The target was a DUF6406 domain-containing protein from a Streptomyces species.

Target sequence: MAFEEVRVNRGVVARARNGRIGGKGSTKATADRPARVQLALIPKDGDTREVVLGEGDTFELGGDTYQVAEIKHHSTWTVTLRLVQ

Starting binder sequence: SNYYYEETIGITVLPLDKKYNLLVFRDEILDDDGNLLKLYAVYKILKGVPPIDYPEYAKLLIEDVPIEEAKAKAKEYGLELNQ

In silico complex, binder last:
């Protein structure tokens, strides 16, 4: 329950089960392009890496697999990440 | 949420007055050509509100702008943005 979703707000480093996830930047959706977010993936052991993702994309952190469930732009942006294993 | 936000990336806090700060975000994202885009947003936020609880306690002043427009917005309030 506590780690099934991770919400990452603009400019914040959130805690996850096996590391931390930082919100580096996001662009809004346009007619031709979906919204995108750049995340810093910070494992407990190993180097930080960065990825650019859209809704539905997946990534791994510390052996866990997450899916980008939602990139929302209201006043600021937030990203909801769902653990999918 | 059970998550605690202990640190931030790309945030600058400029003290405005007794009640408020300006909160400046520098978004960084790679475009399709591999170029790093840096886009700024500036908010007015009540002092004592942690930046990590941010979205409900801040008023957006300008967003998706290059650094020079973010500097100009801060200068409207008598503040200097050095990044």
């Amino acid at each position: 329950m506590a780690f099934e979703e991770v919400r990452v707000n603009r400019g914040v480093v959130a805690r996850a089960r096996n590391g931390r996830i930082g919100g580096k930047g996001s662009t809004k959706a346009t007619a031709d392009r979906p919204a995108r977010v750049q995340l810093a993936l910070i494992p407990k052991d190993g180097d930080t890496r960065e990825v650019v993702l859209g809704e539905g994309d997946t990534f791994e952190l510390g052996g866990d697999t997450y899916q980008v469930a939602e990139i929302k732009h209201h006043s600021t942006w937030t990203v909801t990440l769902r653990l999918v294993q | 949420s059970n998550y605690y936000y202990e640190e931030t990336i790309g945030i600058t806090v400029l003290p405005l007055d007794k009640k408020y700060n300006l909160l400046v975000f520098r978004d960084e994202i790679l475009d399709d050509d591999g170029n790093l885009l840096k886009l700024y947003a500036v908010y007015k936020i009540l002092k004592g509100v942690p930046p990590i609880d941010y979205p409900e306690y801040a008023k957006l002043l300008i967003e998706d702008v290059p650094i020079e427009e973010a500097k100009a917005k801060a200068k409207e309030y008598g503040l200097e943005l050095n990044q």

All structures and binding outcomes here were predicted, and none was checked by experiment.

## Variant 1

The binder received E to G at position 6, L to D at position 30 and Y to Q at position 43. E6 had formed a salt bridge with target R15, while L30's backbone had hydrogen-bonded to target Q38 and Y43 to target R10 and S75. The calculation strongly disfavored the variant. It gave no reliable complex, and no swap could be singled out.

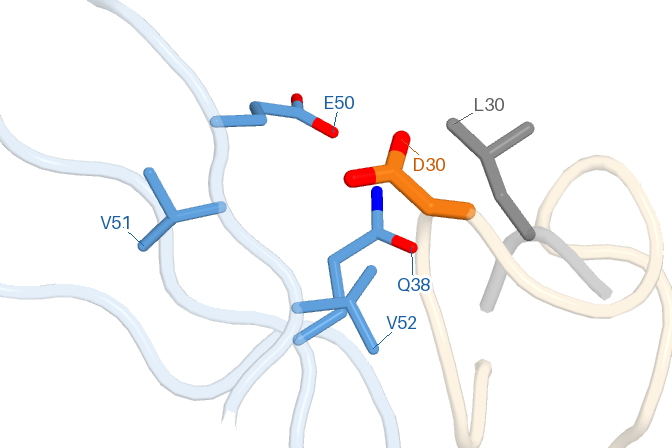
L to D at position 30, overlaid on the baseline pose near target Q38 and V52, with the old side chain gray, the new orange and target residues blue. Each close-up shows one of several predicted models, with close polar atoms joined by dashes; the description keeps to bonds found in a majority of the models.

## Variant 2

The lone swap, I to V at position 11, shortened a binder strand residue resting on target G11. A weaker binder was expected. Valine kept that contact, but binder E7 lost target V13 and R20, suggesting an indirect effect on the preceding loop.

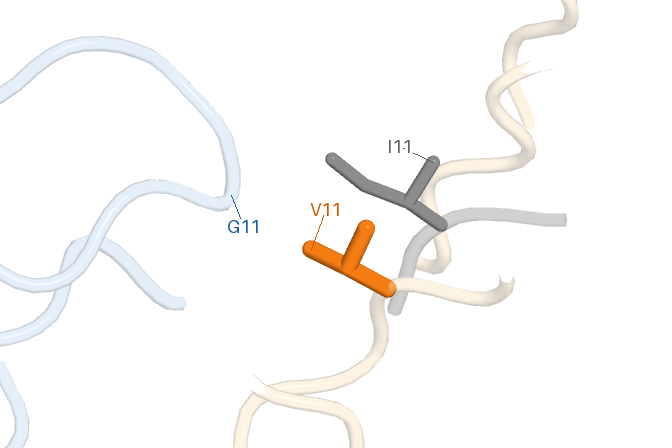
I to V at position 11, beside target G11.

## Variant 3

This variant combined Y to H at position 4, I to G at position 11 and D to S at position 32. The old residues had respectively grazed target R15, rested on G11 and paired with R36. It was expected to bind far more weakly and could not be placed reliably. Glycine may have loosened the strand, while serine removed a complementary charge.

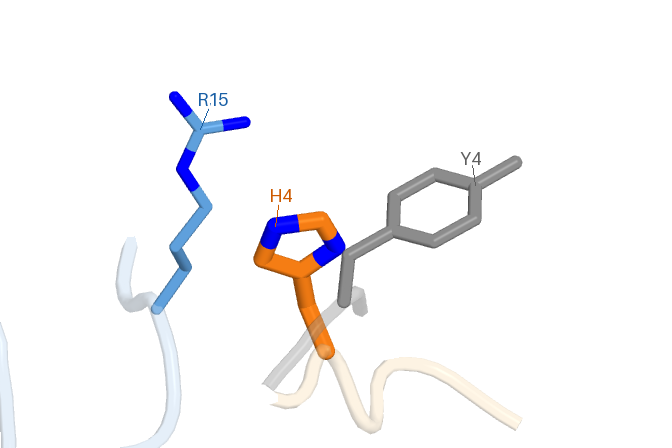
Y to H at position 4, beside target R15.

## Variant 4

The swaps were E to N at position 6, E to I at position 7 and D to S at position 27. These acids had paired with target R15, R20 and R10, respectively. The variant was heavily disfavored by the calculation. Its placement was uncertain, perhaps because it shed so much negative charge opposite an arginine-rich surface.

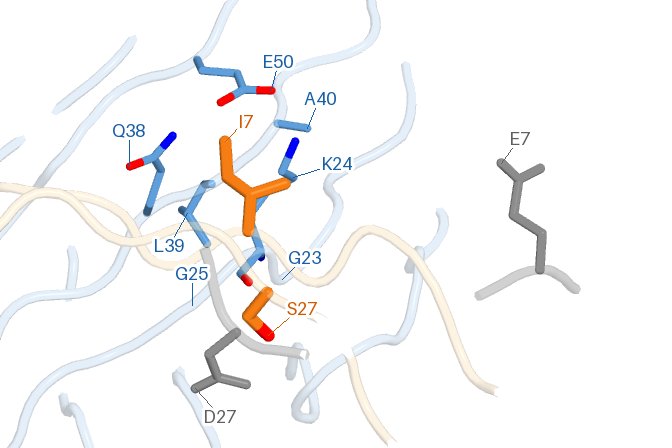
D to S at position 27 and E to I at position 7, overlaid on the baseline pose near target K24, G25 and Q38.

## Variant 5

Next came N to F at position 2, E to W at position 7 and F to E at position 25. Binder N2 had lacked a steady partner, E7 had engaged target V13 and R20, and F25 had lain against target R10. Predicted binding was much weaker, with no dependable arrangement. Losing aromatic packing on the arginine may have contributed.

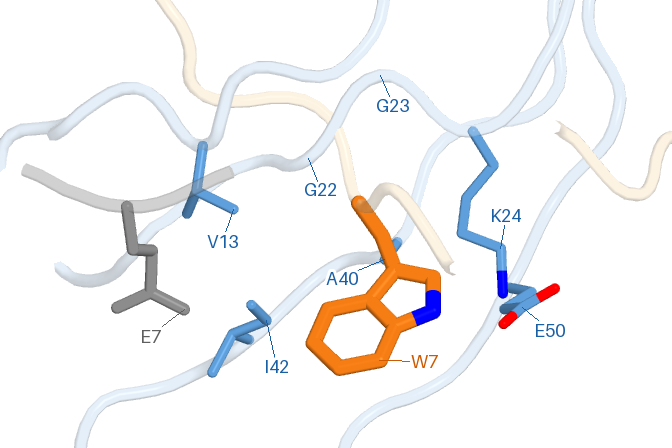
E to W at position 7, overlaid on the baseline pose near target V13, G22 and K24.

## Variant 6

The binder took Y to F at position 4, E to R at position 6 and F to L at position 25. Y4 had brushed target R15, E6 had paired with it, and F25 had covered target R10. The calculation disfavored this combination by a wide margin. No trustworthy pose emerged, possibly because the new arginine repelled target R15.

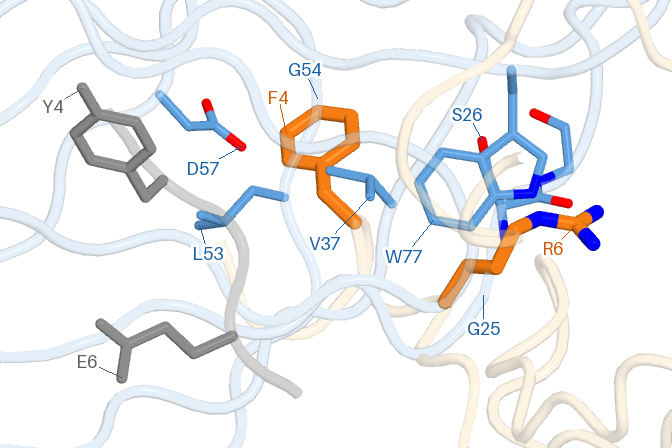
E to R at position 6 and Y to F at position 4, overlaid on the baseline pose near target S26, T27 and W77.

## Variant 7

This variant carried T to S at position 8, I to N at position 29 and P to Y at position 55. Binder T8 had skimmed target G11 to V13, and P55 target S75. I29 had nestled among target G25 to T27, R36 to Q38 and V52. A weaker binder was expected. The pose shifted, and binder Y55 reached target R7, N9 and T76. N29 held only the G25 to T27 side, suggesting that a polar residue filled this site poorly.

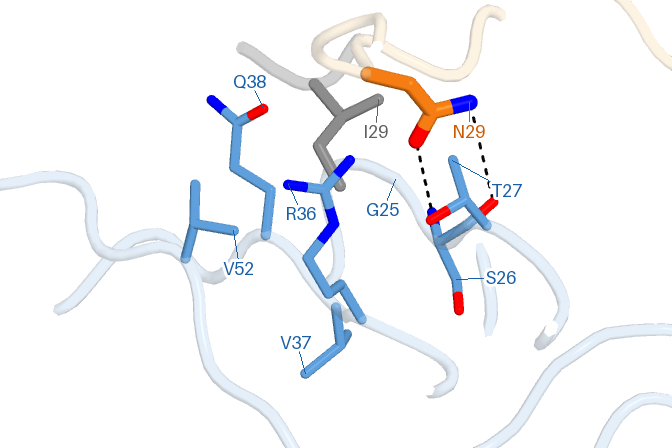
I to N at position 29, among target S26, V37, Q38 and V52.

## Variant 8

The swaps were E to Y at position 6, E to Q at position 7 and E to A at position 28. These glutamates had formed salt bridges with target R15, R20 and K24, respectively. The variant was expected to be a far weaker binder. Its pose was unresolved, plausibly from the combined loss of acids.

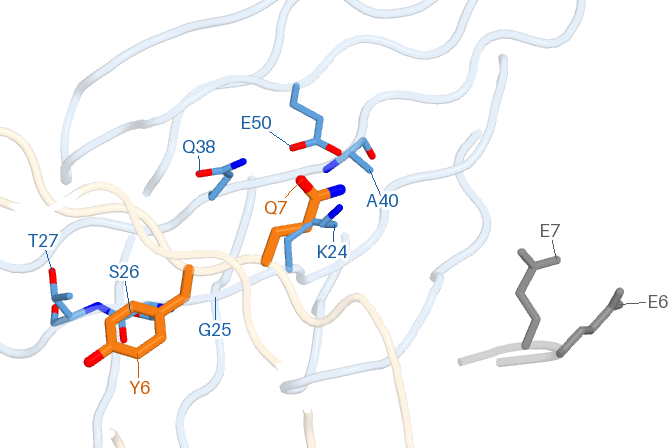
E to Q at position 7 and E to Y at position 6, overlaid on the baseline pose near target K24, S26 and Q38.

## Variant 9

A single swap, E to R at position 7, reversed a charge. Binder E7 had joined target V13 through backbone hydrogen bonding and packing, and had paired with target R20. The calculation favored the variant, which became the baseline. Binder R7 kept its hold on V13 but sat near the like-charged R20, so its own contacts did not explain the gain.

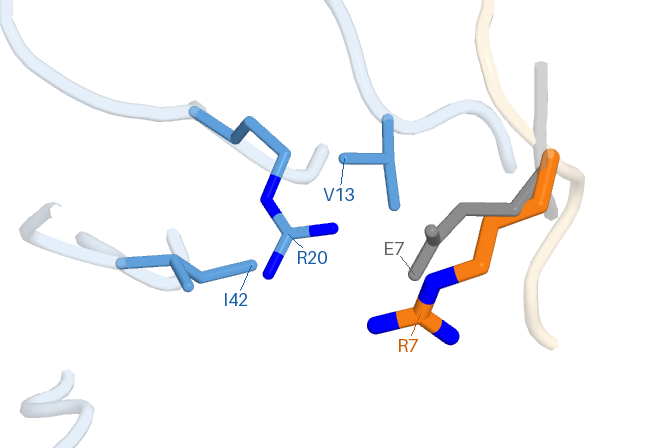
E to R at position 7, beside target V13 and R20.

## Variant 10

The binder received N to S at position 2, E to R at position 6 and A to L at position 58. N2 had been free and A58 just within reach of target S75, whereas E6 now engaged target V13, R15 and R20. Much weaker binding was expected, and no convincing complex formed. Charge repulsion at position 6 was again a possible cause.

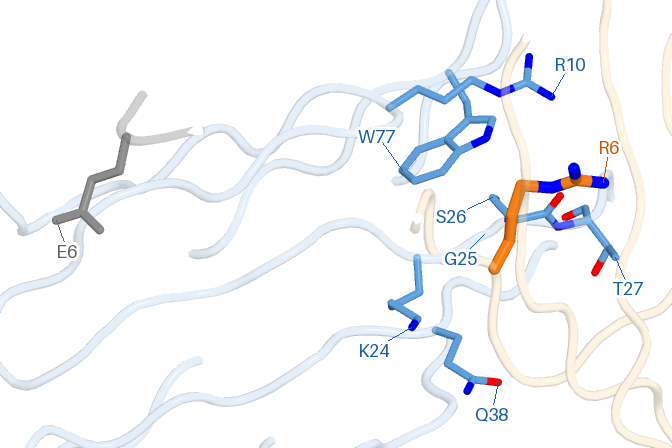
E to R at position 6, overlaid on the baseline pose near target R10, K24 and W77.

## Variant 11

The swap R to L at position 7 replaced a residue bonded through its backbone to target V13. It was disfavored by the calculation. Binder L7 found no lasting partner and binder I9 lost target G11 and V13, suggesting that the loop's pairing had slipped.

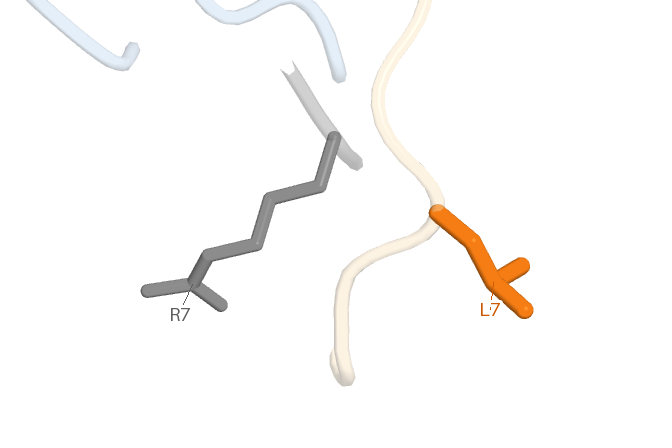
R to L at position 7, with the old binder overlaid on the new pose.

## Variant 12

The only swap was D to P at position 27. Binder D27 had paired with target R10, lain against G25 and W77, and hydrogen-bonded to S26 and W77. The variant was expected to bind far more weakly and had no settled pose. Proline removed the carboxylate and probably also distorted the strand, since it lacks a backbone NH.

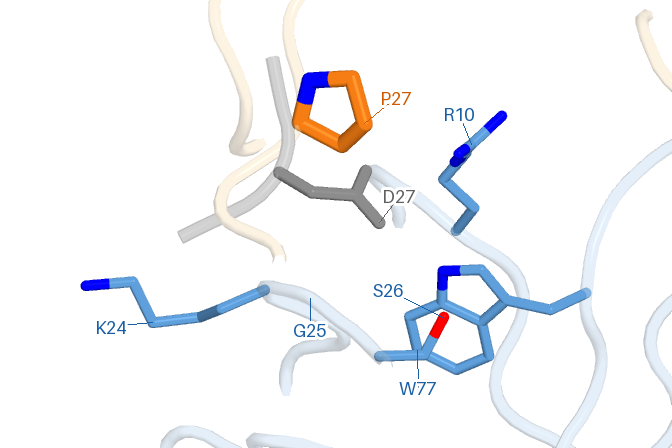
D to P at position 27, among target R10, G25, S26 and W77.

## Variant 13

This variant joined I to L at position 9, I to V at position 11 and L to P at position 30. Binder I9 had touched target G11, V13, G22 and K24, I11 had rested on G11, and L30's backbone had bonded to target Q38. It was expected to be a stronger binder and became the baseline. Binder L9 and V11 both retained G11. P30 lay against target V52 and bonded through its backbone to target R36, while binder E28 took over Q38. Proline may have suited this end of the strand, but no swap could be credited alone, and valine by itself had been disfavored.

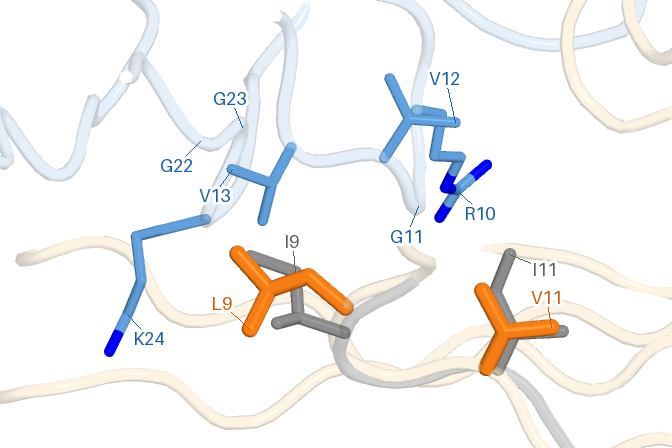
I to L at position 9 and I to V at position 11, near target G11, V13 and G22.

## Variant 14

The swaps were Y to F at position 4, L to M at position 9 and E to A at position 63. Binder Y4 and L9 had made backbone bonds to target R15 and G11, respectively, and E63 had paired with target K28. The calculation strongly disfavored the variant. F4 only grazed target V13, M9 and A63 were disengaged, and binder R7 lost its bond to V13. The loop had apparently peeled away.

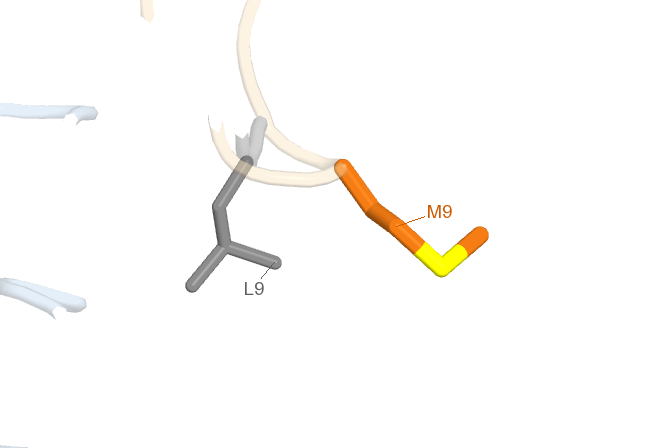
L to M at position 9, with the old binder overlaid on the new pose.

## Variant 15

The binder took I to S at position 29, L to W at position 36 and A to S at position 41. I29 had occupied the site between target S26 and V37, while L36 and A41 had lightly touched target Q38 and R10, respectively. A much weaker binder was expected. Binder W36 reached target Q38 and V52, and S41 bonded to target R10, but S29 merely skimmed target S26 and T27. Lost hydrophobic bulk probably outweighed the additions.

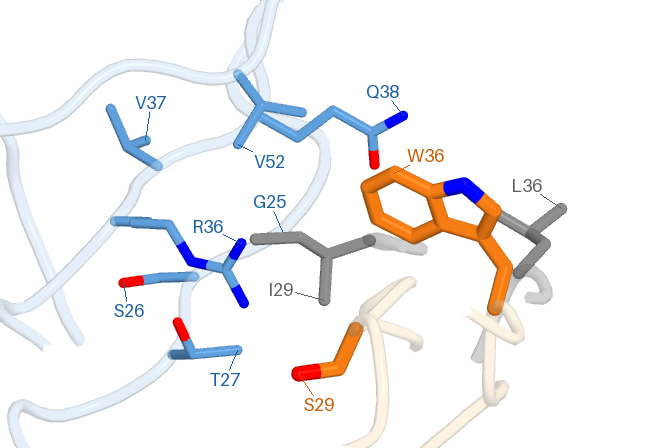
I to S at position 29 and L to W at position 36, near target S26, Q38 and V52.

## Variant 16

Next came R to Y at position 7, L to I at position 9 and E to N at position 63. Binder R7 and L9 had bonded to the backbone of target V13 and G11, respectively, and E63 had paired with target K28. The variant was favored by the calculation and became the baseline. Binder Y7 lay on target V12, N63 hydrogen-bonded to target R10, and T8 took over the G11 bond as I9 withdrew. The loop seemed to have found a better register, though no swap was isolated.

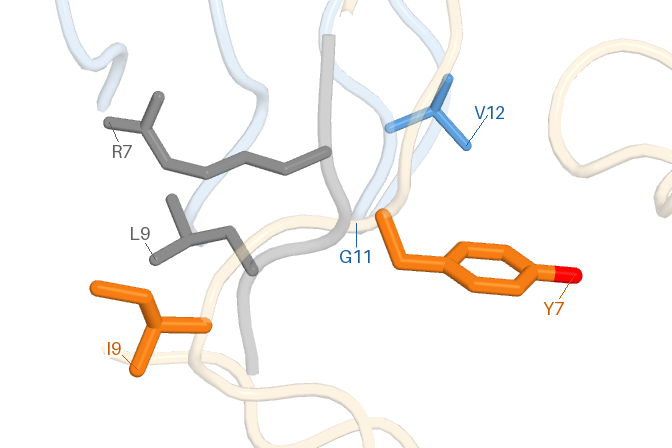
R to Y at position 7 and L to I at position 9 near target G11 and V12, with the old binder overlaid on the new pose.

## Variant 17

This variant combined Y to L at position 7, F to W at position 25 and E to Q at position 28. Binder Y7 had covered target V12, F25 target R10 and G11, and E28 had held target K24 and Q38. Expected binding fell sharply, and the complex was poorly defined. Crowding by tryptophan or loss of the K24 salt bridge could have been responsible.

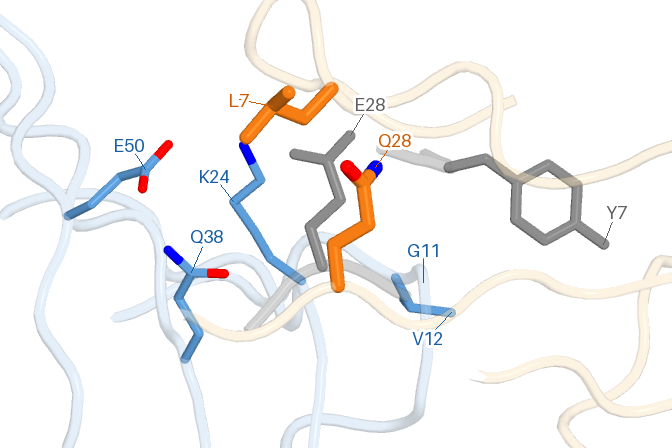
E to Q at position 28 and Y to L at position 7, near target V12, K24 and Q38.

## Variant 18

The swap E to M at position 6 removed an acid that had paired with target R20 and bonded through its backbone to target V13. The calculation disfavored it. Binder M6 lay against target R15 and R20, Y7 moved from target V12 to V13, and T8 lost target G11. The charge had probably helped hold the loop in register.

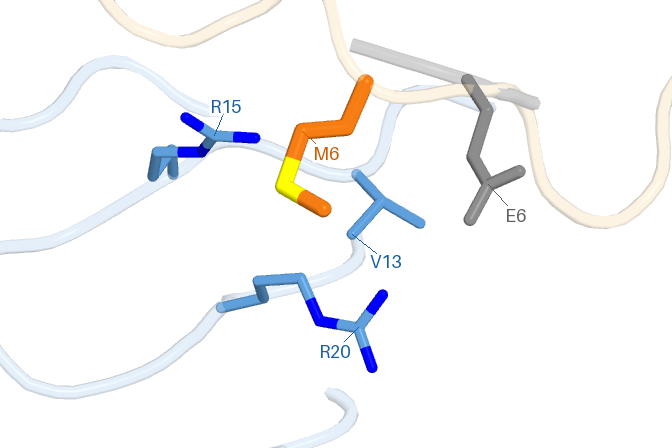
E to M at position 6, beside target V13, R15 and R20.

## Variant 19

The swaps were E to M at position 6, F to M at position 25 and D to N at position 27. Binder E6 had paired with target R20, while F25 and D27 had both engaged target R10. The variant was expected to be a far weaker binder and lacked a credible pose. The drop exceeded that from methionine at position 6 alone, suggesting that the R10 partners also mattered.

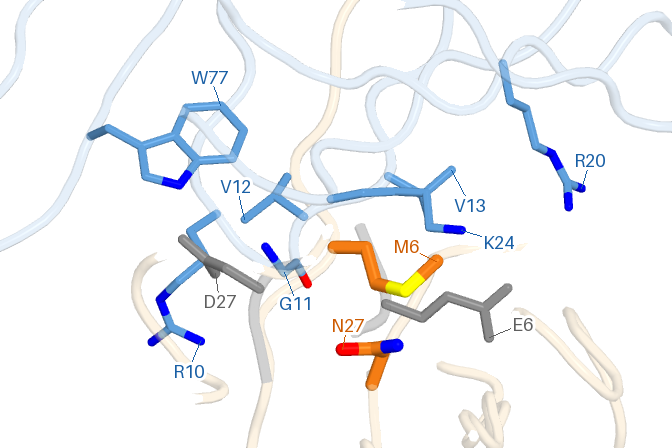
E to M at position 6 and D to N at position 27, near target R10, R20 and W77.

## What the predictions favored

Variant 16 was the best design, with a confidently modelled interface and much stronger expected binding than the start. It retained the binder substitutions Y7, V11, P30 and N63.

Final binder sequence: SNYYYEYTIGVTVLPLDKKYNLLVFRDEIPDDDGNLLKLYAVYKILKGVPPIDYPEYAKLLINDVPIEEAKAKAKEYGLELNQ

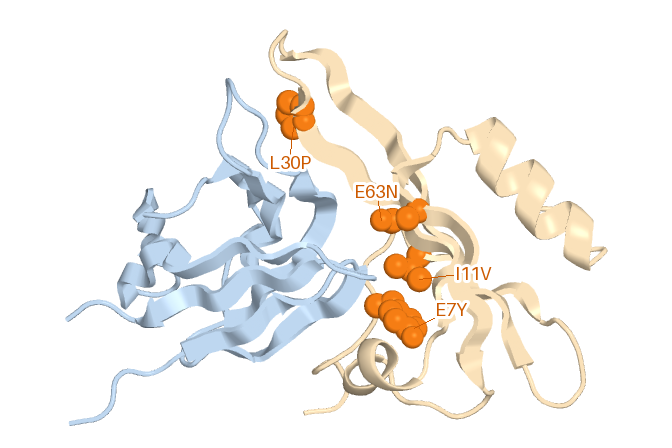
The final complex, with the target pale blue, the binder pale orange and side chains differing from the start as orange spheres.

The predictions favored a binder loop running along target G11 to V13, held by backbone bonds from binder Y5, E6 and T8. An acid was preferred at position 6, facing target R20. Position 7 needed no acid: arginine improved on glutamate, and tyrosine lay on target V12 in the best design.

Target R10 was a hub, surrounded by binder F25, D27, Y43, Y54, N63 and D64. This pointed to aromatic, acidic and hydrogen-bonding partners, although among these only the original residue at position 27 was swapped in isolation. Further along the binder, the favored pattern was an acid at 28 for target K24, a bulky hydrophobic residue at 29 between target S26 and V37, and proline at 30 against target V52.

The calculations argued against proline at 27 and the loss of charge at 6. With less certainty, since these swaps came in groups, they also argued against small or polar residues at 29, replacing F25, and stripping several acids from the face that met this positively charged target surface.